# Reading a nanobody interface with a SnoaL-like protein

Our target is a bacterial SnoaL-like domain-containing protein: MPINLPRPIAAYFAADRADGEAVARCFTEDAVVQDEGRTHGGRPAIAAWKADASARYAYTSEPVAMDESDGRTVVTCHLAGDFPGSPVDLRFFFRLQGDKIASLEIIP

Our starting binder is this nanobody: QLQLVESGGGLVQAGGSMRLSCAASGTIGYSIIGWHRQAPGKQRELVAKIVGDSLTYDDSVKGRFTISRDNTKNTVYLQMNSLKVEDTAVYYCAATSLIGSLRGYWGQGTQVTVSS

Backbone model:
Amino acid sequence: MPINLPRPIAAYFAADRADGEAVARCFTEDAVVQDEGRTHGGRPAIAAWKADASARYAYTSEPVAMDESDGRTVVTCHLAGDFPGSPVDLRFFFRLQGDKIASLEIIP
Amino acid sequence: QLQLVESGGGLVQAGGSMRLSCAASGTIGYSIIGWHRQAPGKQRELVAKIVGDSLTYDDSVKGRFTISRDNTKNTVYLQMNSLKVEDTAVYYCAATSLIGSLRGYWGQGTQVTVSS
């Protein structure tokens, strides 16, 4: 069966295919993204985080599992494409606030 | 940005051992990092990778090759034992950073030649 994602999380993955400003609109104005030990706070920083394209890769991102942990929704995504080390599973830890994302942490 | 420099390749007799090293110019603890190889006339393929605490090996090298890293030296190793002629290839260190869009980094490659 398809994974039934909460609406704000589904919107994030849909926006991820578009551009960094679309991704940033999925977040609250003061939201925080933590990725590889770095913190990106607020929508302008989150948009920049997603807009950085130092290499061109064709890849897919598929949510394959979802769980709840300590007030966060944890989505395991299977990424596959032409990037070095493909395929890979990554864990996305979302904290939701209303219909937006308040924080996101991505851990391998 | 991140630079990867391989060393340790060369000529070795079948049944022998060799260790490859990959020195990174920056932190590699949060990246997907590993080794690929490209044999003559073939596509580049994954040999081994580290993702967090998870190690993955191609079936053809399981039990013979070991990937490891030393985060204090920003270095990744590939220990290759019981080498076979079919292991002959150019070996590339590679990393994928997850910051924003996926960013891939490749070393220049080091030749490994296994003679019978």

The site includes the target's acidic D35 and E36, a stretch from W49 to Y59, and a largely nonpolar patch from F83 to L90. The nanobody reaches it mainly through CDR3, helped by CDR1, CDR2 and the framework. Numbering is sequential along each chain, with no antibody scheme.

Nothing here is measured in a lab: structures and outcomes alike are computed predictions. We compare each variant with the best design so far, beginning with the starting nanobody.

## S97V

We begin in CDR3, where binder S97 hydrogen-bonds to target E36. Per the model, S97V probably does little to affinity, so we keep serine. Valine packs against E36 instead, and binder I32 loses contact with target G85. The hydrogen bond seems dispensable in this setting.

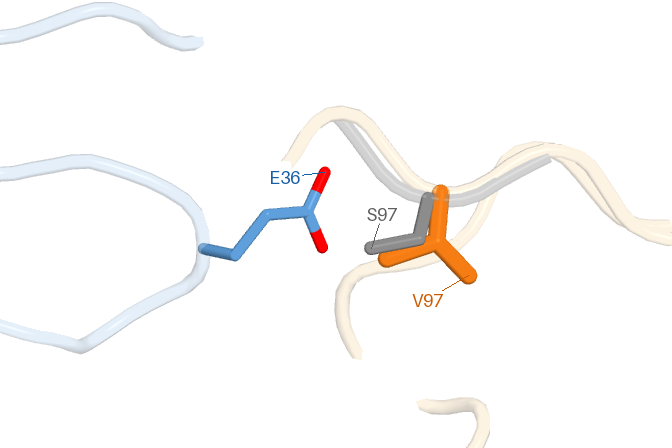
S97V beside target E36, with the old side chain gray, the new one orange and target residues blue. These views use one predicted model apiece and draw its polar contacts as dashes; only those that persist from model to model count as bonds in the text.

## T96V and R103K

In CDR3, T96 rests on target F83 and hydrogen-bonds to the P84 backbone. Binder R103 touches target S54 and forms a salt bridge with D52. We try T96V with R103K, and predicted binding drops. The model cannot place this variant reliably, so we have no contacts to tell us which change is responsible.

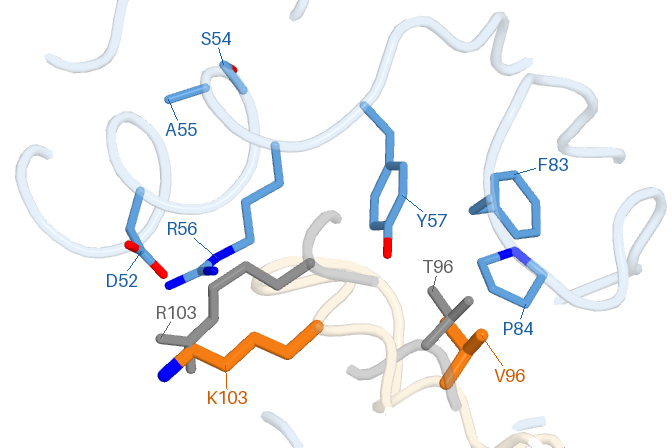
T96V and R103K with target D52, S54, F83 and P84.

## Y30H and I99V

Binder Y30 in CDR1 and I99 in CDR3 both touch target E36, and the I99 backbone hydrogen-bonds to target D35. In the variant with Y30H and I99V, the binder's predicted hold is about unchanged. Histidine still meets E36, valine packs against target D35 and I106 without the hydrogen bond, and binder L98 reaches target P108. Gains and losses may cancel, and we keep neither change.

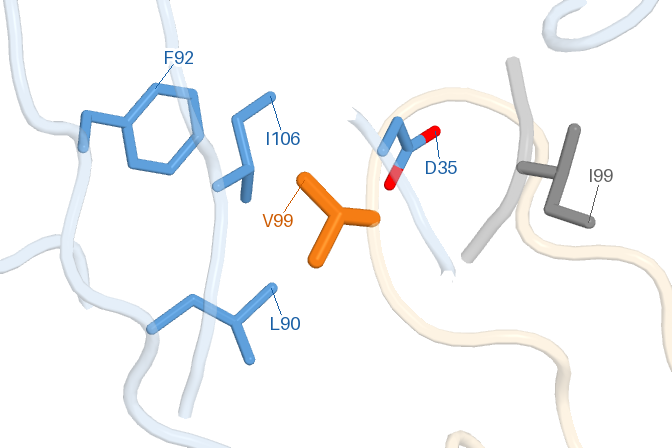
I99V near target D35, L90, F92 and I106, with the old binder laid onto the new pose.

## T96V and G100M

Binder T96 sits against target F83 and P84, while G100, further along CDR3, only grazes target D35, W49 and K50. If we make T96V and G100M, the binder is expected to bind worse. No dependable structure emerges. Methionine may need more room than glycine leaves, but this pair cannot establish that.

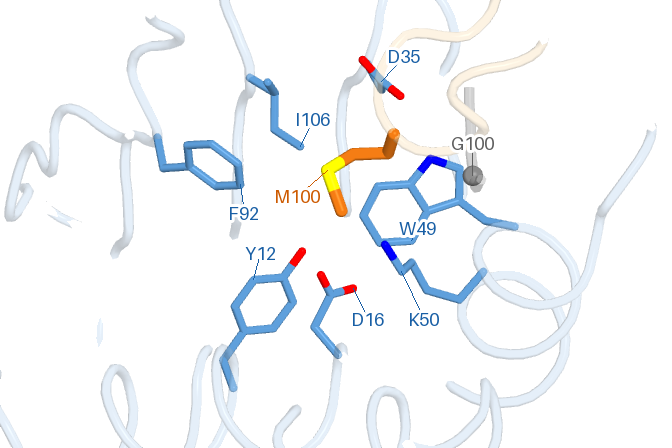
G100M near target D35, W49 and K50, with the variant laid onto the earlier design's pose.

## S31K and I99F

In CDR1, S31 brushes target E36, while binder I99 packs against E36 and bonds through its backbone to target D35. Per the model, S31K with I99F probably leaves affinity about where it is. Lysine stays peripheral, and phenylalanine lies against both acidic residues without the backbone bond. Binder I32 and L98 lose contact with target G85 and E36, respectively. The added bulk seems to buy nothing, so we stay with the starting design.

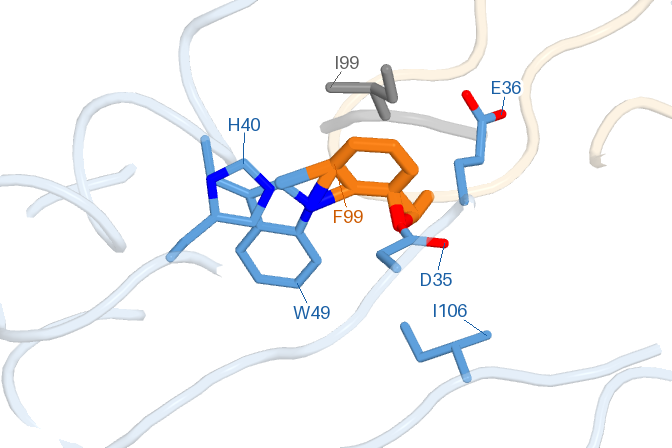
I99F near target D35, E36 and W49, with the old binder laid onto the new pose.

## I32L and I99G

Binder I32, in CDR1, lies against target G85 and V88, and binder I99 meets target D35 and E36. We try I32L with I99G, and binding rises, per the model. We carry both forward.

Leucine keeps the old contacts and adds target F83. Glycine makes only light contact, binder L98 trades target E36 for V88, and binder H36 leaves target P84. Leucine's branching may fit the nonpolar patch better, or glycine may let CDR3 settle more comfortably. We cannot divide the credit.

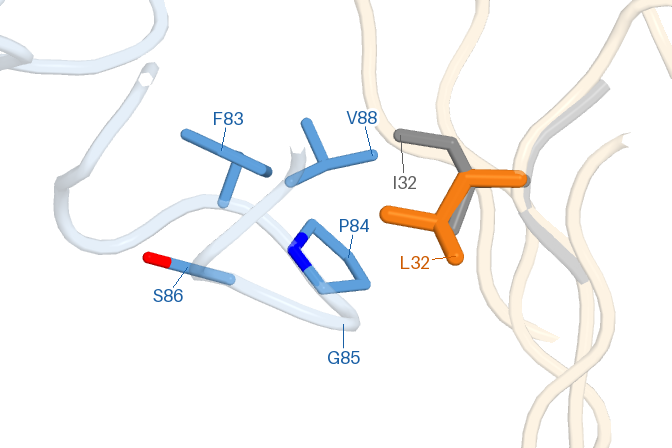
I32L beside target F83, G85 and V88.

## I28T and T96V

In CDR1, I28 has no consistent partner, while binder T96 touches target F83 and bonds to the P84 backbone. In the variant with I28T and T96V, the predicted hold is stronger, and this becomes the best design so far.

Valine gives up the hydrogen bond and packs against P84, and the new threonine skims target R38. Binder Y30 loses its packing, but binder T27 and S31 gain hydrogen bonds to target R38 and E36, respectively. Better seating of CDR1 may explain the gain. T96V also appears in two variants predicted to be weaker, so the accompanying changes or the background probably matter.

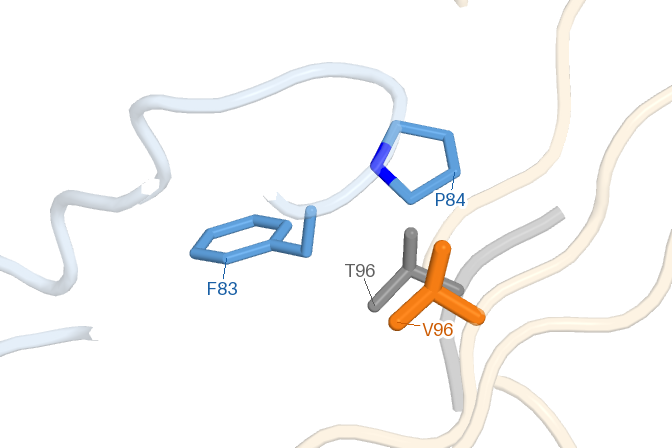
T96V beside target F83 and P84.

## G100L and G104A

Within CDR3, the G100 backbone now bonds to target D35, and G104 lightly touches target Y57. If we make G100L and G104A, the binder is predicted to bind worse. Leucine keeps that bond, adds one to target Y59 and packs against W49, F92 and I106, while alanine meets target P84. However, the nanobody shifts, and CDR1 loses its bonds to target R38 and E36. The local packing may come at the expense of the overall fit.

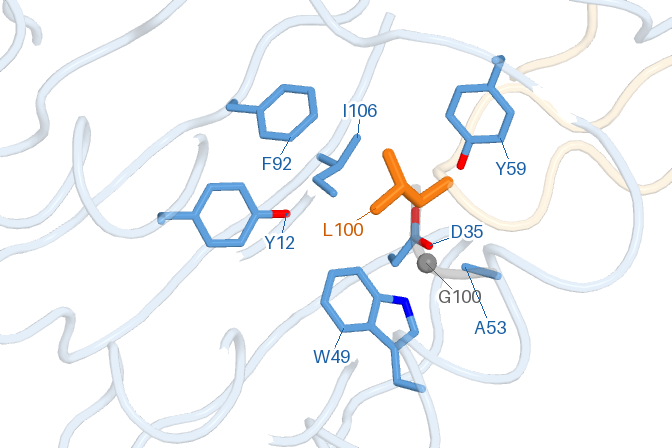
G100L among target D35, W49, Y59, F92 and I106.

## V51A

Turn now to CDR2, where V51 packs against target V88 and P108. Per the model, V51A probably boosts affinity, and we keep it. Alanine hardly reaches either residue, yet binder V96 gains target F83, and binder R103 regains its salt bridge with target D52. Binder L98 and S101 give up some contacts. A smaller side chain here plausibly lets the rest of the interface sit better.

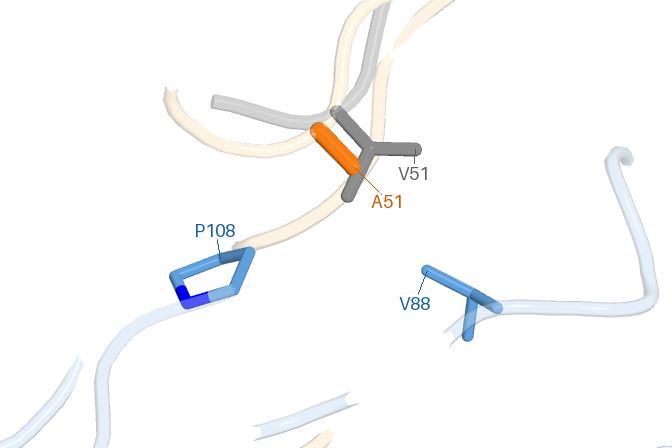
V51A beside target V88 and P108.

## G100T

The backbone of binder G100 now hydrogen-bonds to target D35 and K50. We try G100T alone, and predicted binding drops sharply. Threonine packs against target W49 and binder L98 gains target L79, but those backbone bonds disappear. Glycine probably allows a close approach or a loop shape that larger residues disturb, which also fits the methionine and leucine variants.

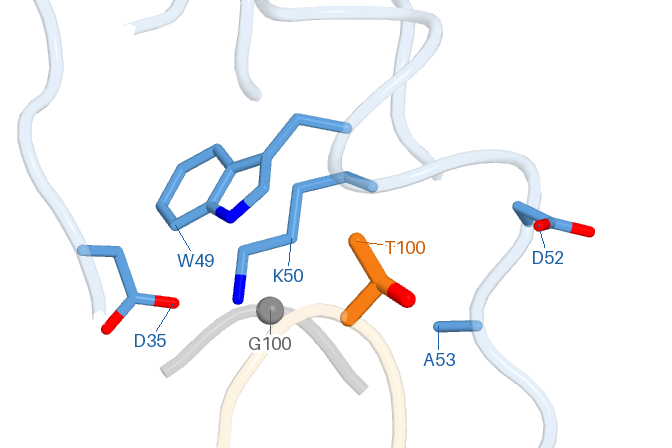
G100T among target D35, W49 and K50.

## Y30R

Binder Y30 now makes only glancing contact with target E36. In the Y30R variant, the modelled hold is far weaker. Arginine forms a salt bridge with target E105 and packs against E36 and I107, but binder T27 and S31 lose their bonds to target R38 and E36. Reaching a new charged partner may pull CDR1 out of a more useful arrangement.

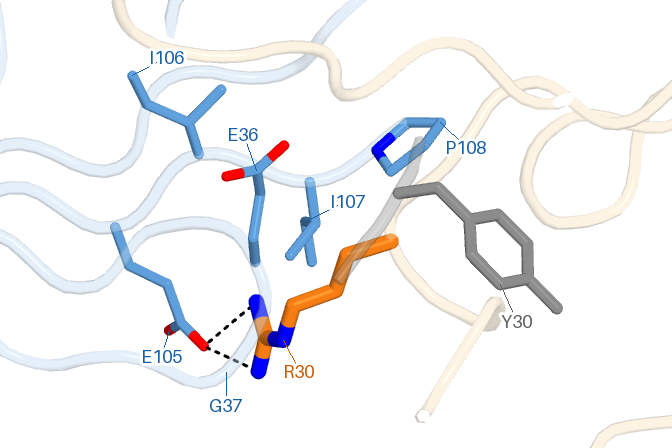
Y30R near target E36, E105 and I107, with the old binder laid onto the new pose.

## S97E and G104N

Binder S97 hydrogen-bonds to target E36, and binder G104 grazes target Y57. If we make S97E and G104N, we expect the binder to bind worse, per the model. Glutamate loses the bond, asparagine lies against target F83 and P84, and CDR1 sheds contacts. Repulsion between the glutamates is a plausible cause, though the added bulk at 104 could also contribute.

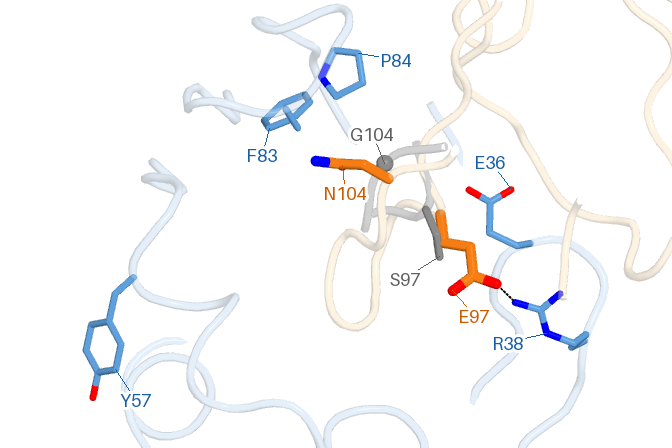
S97E and G104N with target E36, Y57, F83 and P84.

## R103Q

Binder R103 pairs its positive charge with target D52. Per the model, R103Q probably makes little difference to affinity, and arginine stays. Glutamine only brushes target D52 and Y57, so the salt bridge seems to contribute little, perhaps because water competes well for both charges.

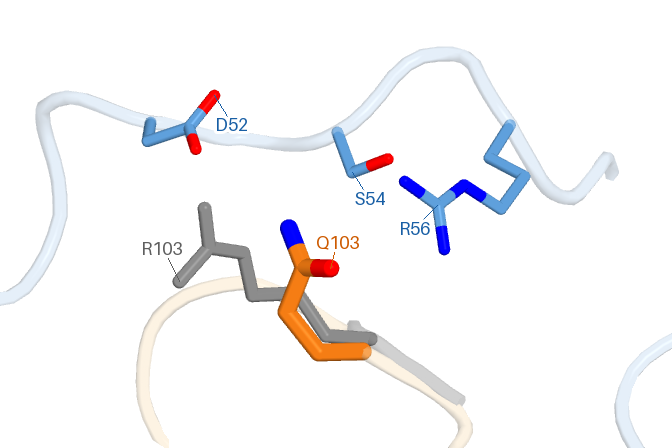
R103Q near target D52, S54 and R56.

## R103P

We start again from binder R103 and its salt bridge to target D52. We try R103P, and computed binding falls steeply, with no trustworthy placement of the nanobody. Since glutamine is tolerated, lost charge is an unlikely explanation. Proline restricts the backbone and removes its amide hydrogen, which may distort CDR3.

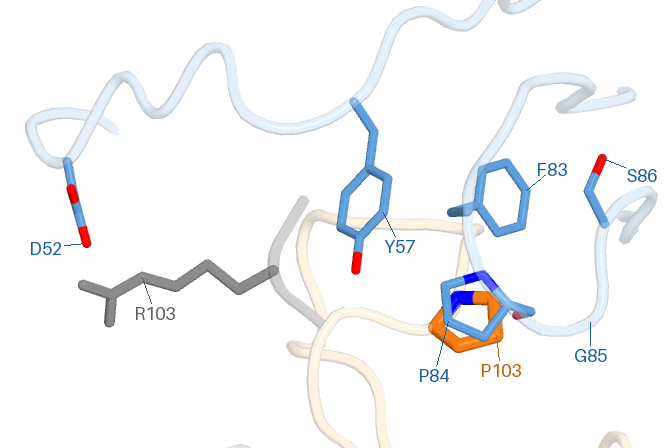
R103P near target D52, Y57 and P84, with the variant laid onto the earlier design's pose.

## T27D and V96L

In CDR1, the T27 backbone bonds to target R38, while binder V96 rests on target F83 and P84. In the variant with T27D and V96L, the predicted hold is much weaker. Aspartate replaces the backbone bond with a salt bridge to R38, and leucine keeps valine's partners. Binder L32 loses target F83, however, and binder G99 loses its bond to target E36. Leucine may crowd the patch, or aspartate may reposition CDR1.

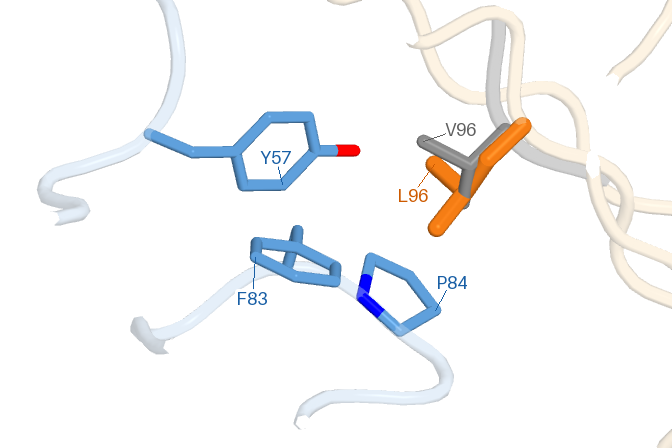
V96L beside target Y57, F83 and P84.

## G26Q and L98Q

In CDR1, G26 skims target R38. In CDR3, L98 packs against target L90 and bonds through its backbone to target E36. If we make G26Q and L98Q, the binder is predicted to bind far worse. Both glutamines keep those contacts, but binder T27 and G99 lose bonds to target R38 and E36. A polar amide against nonpolar L90 is probably costly, although losing glycine's flexibility may matter too.

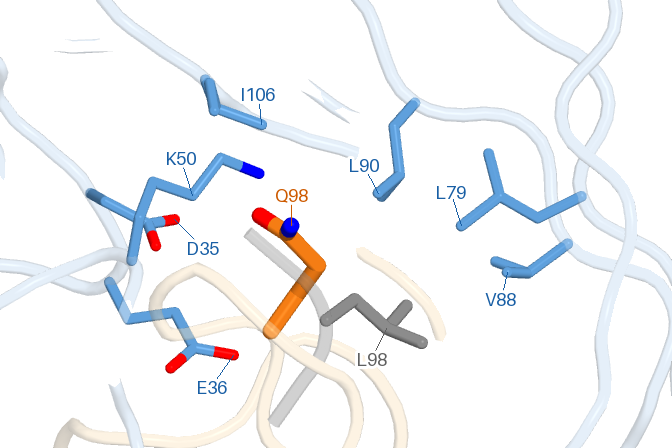
L98Q among target E36, V88, L90 and I106.

## T28P

Binder T28 sits at the fringe of the interface, just reaching target R38. Per the model, T28P probably leaves affinity much the same, so we retain threonine. Proline is equally peripheral. Binder T27 loses its bond to R38 while binder S31 gains target P108, suggesting that this bond alone is not essential.

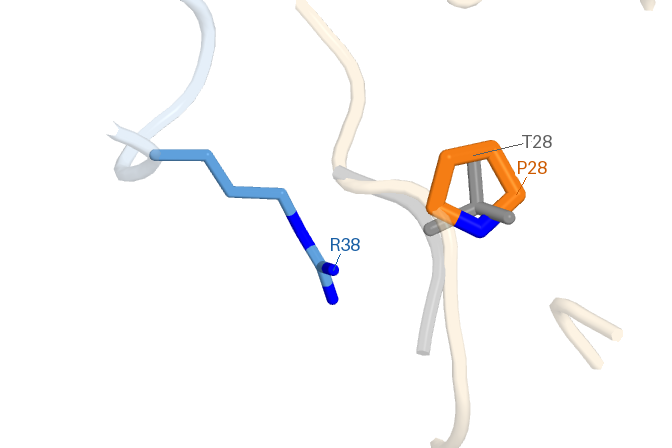
T28P beside target R38.

## S101T

In CDR3, S101 touches target D52 and hydrogen-bonds to its backbone. We try S101T, and predicted binding holds roughly steady, so serine stays. Threonine still touches D52 but bonds to the backbone of target K50. Either small hydroxyl side chain seems able to find a partner.

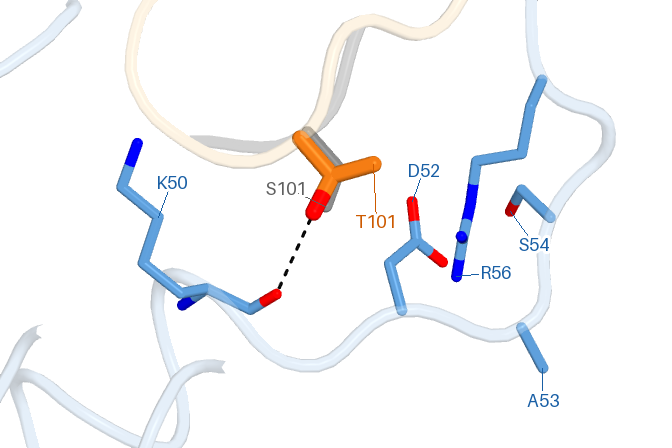
S101T near target K50, D52 and A53.

## G29H and G100V

In CDR1, G29 lightly contacts target E36 and R38, while the backbone of binder G100 bonds to target D35 and K50. In the variant with G29H and G100V, the computed hold is far weaker. Histidine packs against target R38, and valine against target W49 and K50. The backbone bonds at 100 vanish, as do those from binder T27 to R38 and binder G99 to K50. The G100T result makes valine the likelier cause, though histidine may share the cost.

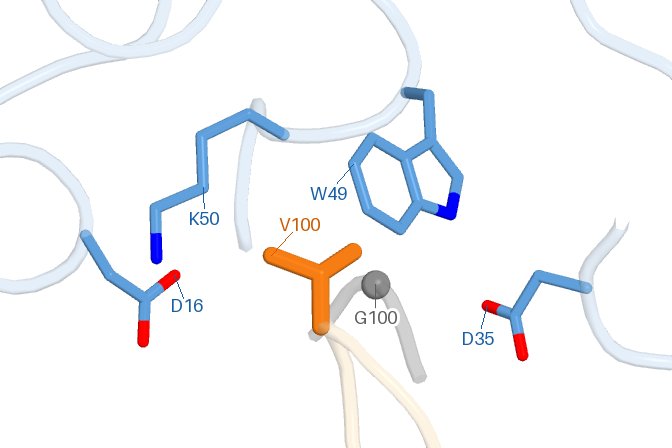
G100V among target D35, W49 and K50.

## What this target wants from a binder

The best design overall carries I28T, I32L, V51A, T96V and I99G, and is predicted to bind far better than the start, with a confidently modelled interface.

Here is its sequence: QLQLVESGGGLVQAGGSMRLSCAASGTTGYSLIGWHRQAPGKQRELVAKIAGDSLTYDDSVKGRFTISRDNTKNTVYLQMNSLKVEDTAVYYCAAVSLGGSLRGYWGQGTQVTVSS

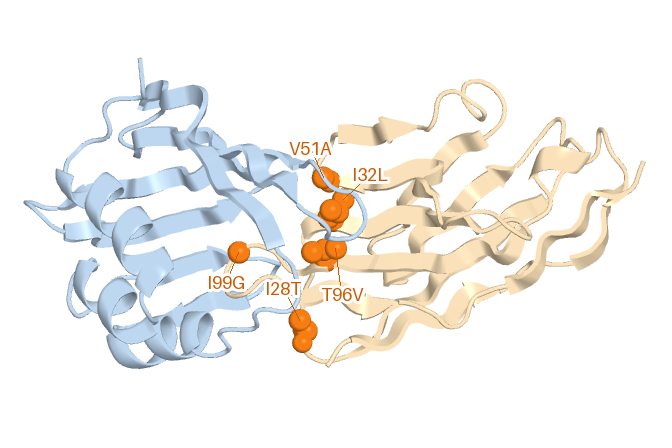
The final complex, with the target pale blue, the binder pale orange and side chains that differ from the start as orange spheres.

The predictions favor closely fitting, mostly nonpolar side chains around target F83 and P84, supplied by binder L32, A94, V96, L102 and W106, with H36 alongside. Binder L98 covers target L90, and binder K49 bonds to the backbone of target G85 and P87. At binder position 51, alanine is favored over the larger valine.

Around target D35, E36 and K50, the predictions favor hydrogen bonds from the binder's backbone at 98 to 100. Glycine suits 99 and seems especially important at 100, where every variant with a replacement fares worse. Small polar binder residues complete the network: S31 and S97 at target E36, T27 at target R38, and S101 at target D52.

Binder position 103 accepts arginine or glutamine, but the predictions argue against proline there and against arginine at 30. Less certainly, because these come in pairs, they disfavor an acid at 97, a polar residue at 98 and added bulk at 96 or 104. Above all, they favor preserving the fit of CDR1 and CDR3 over adding a contact that disturbs it.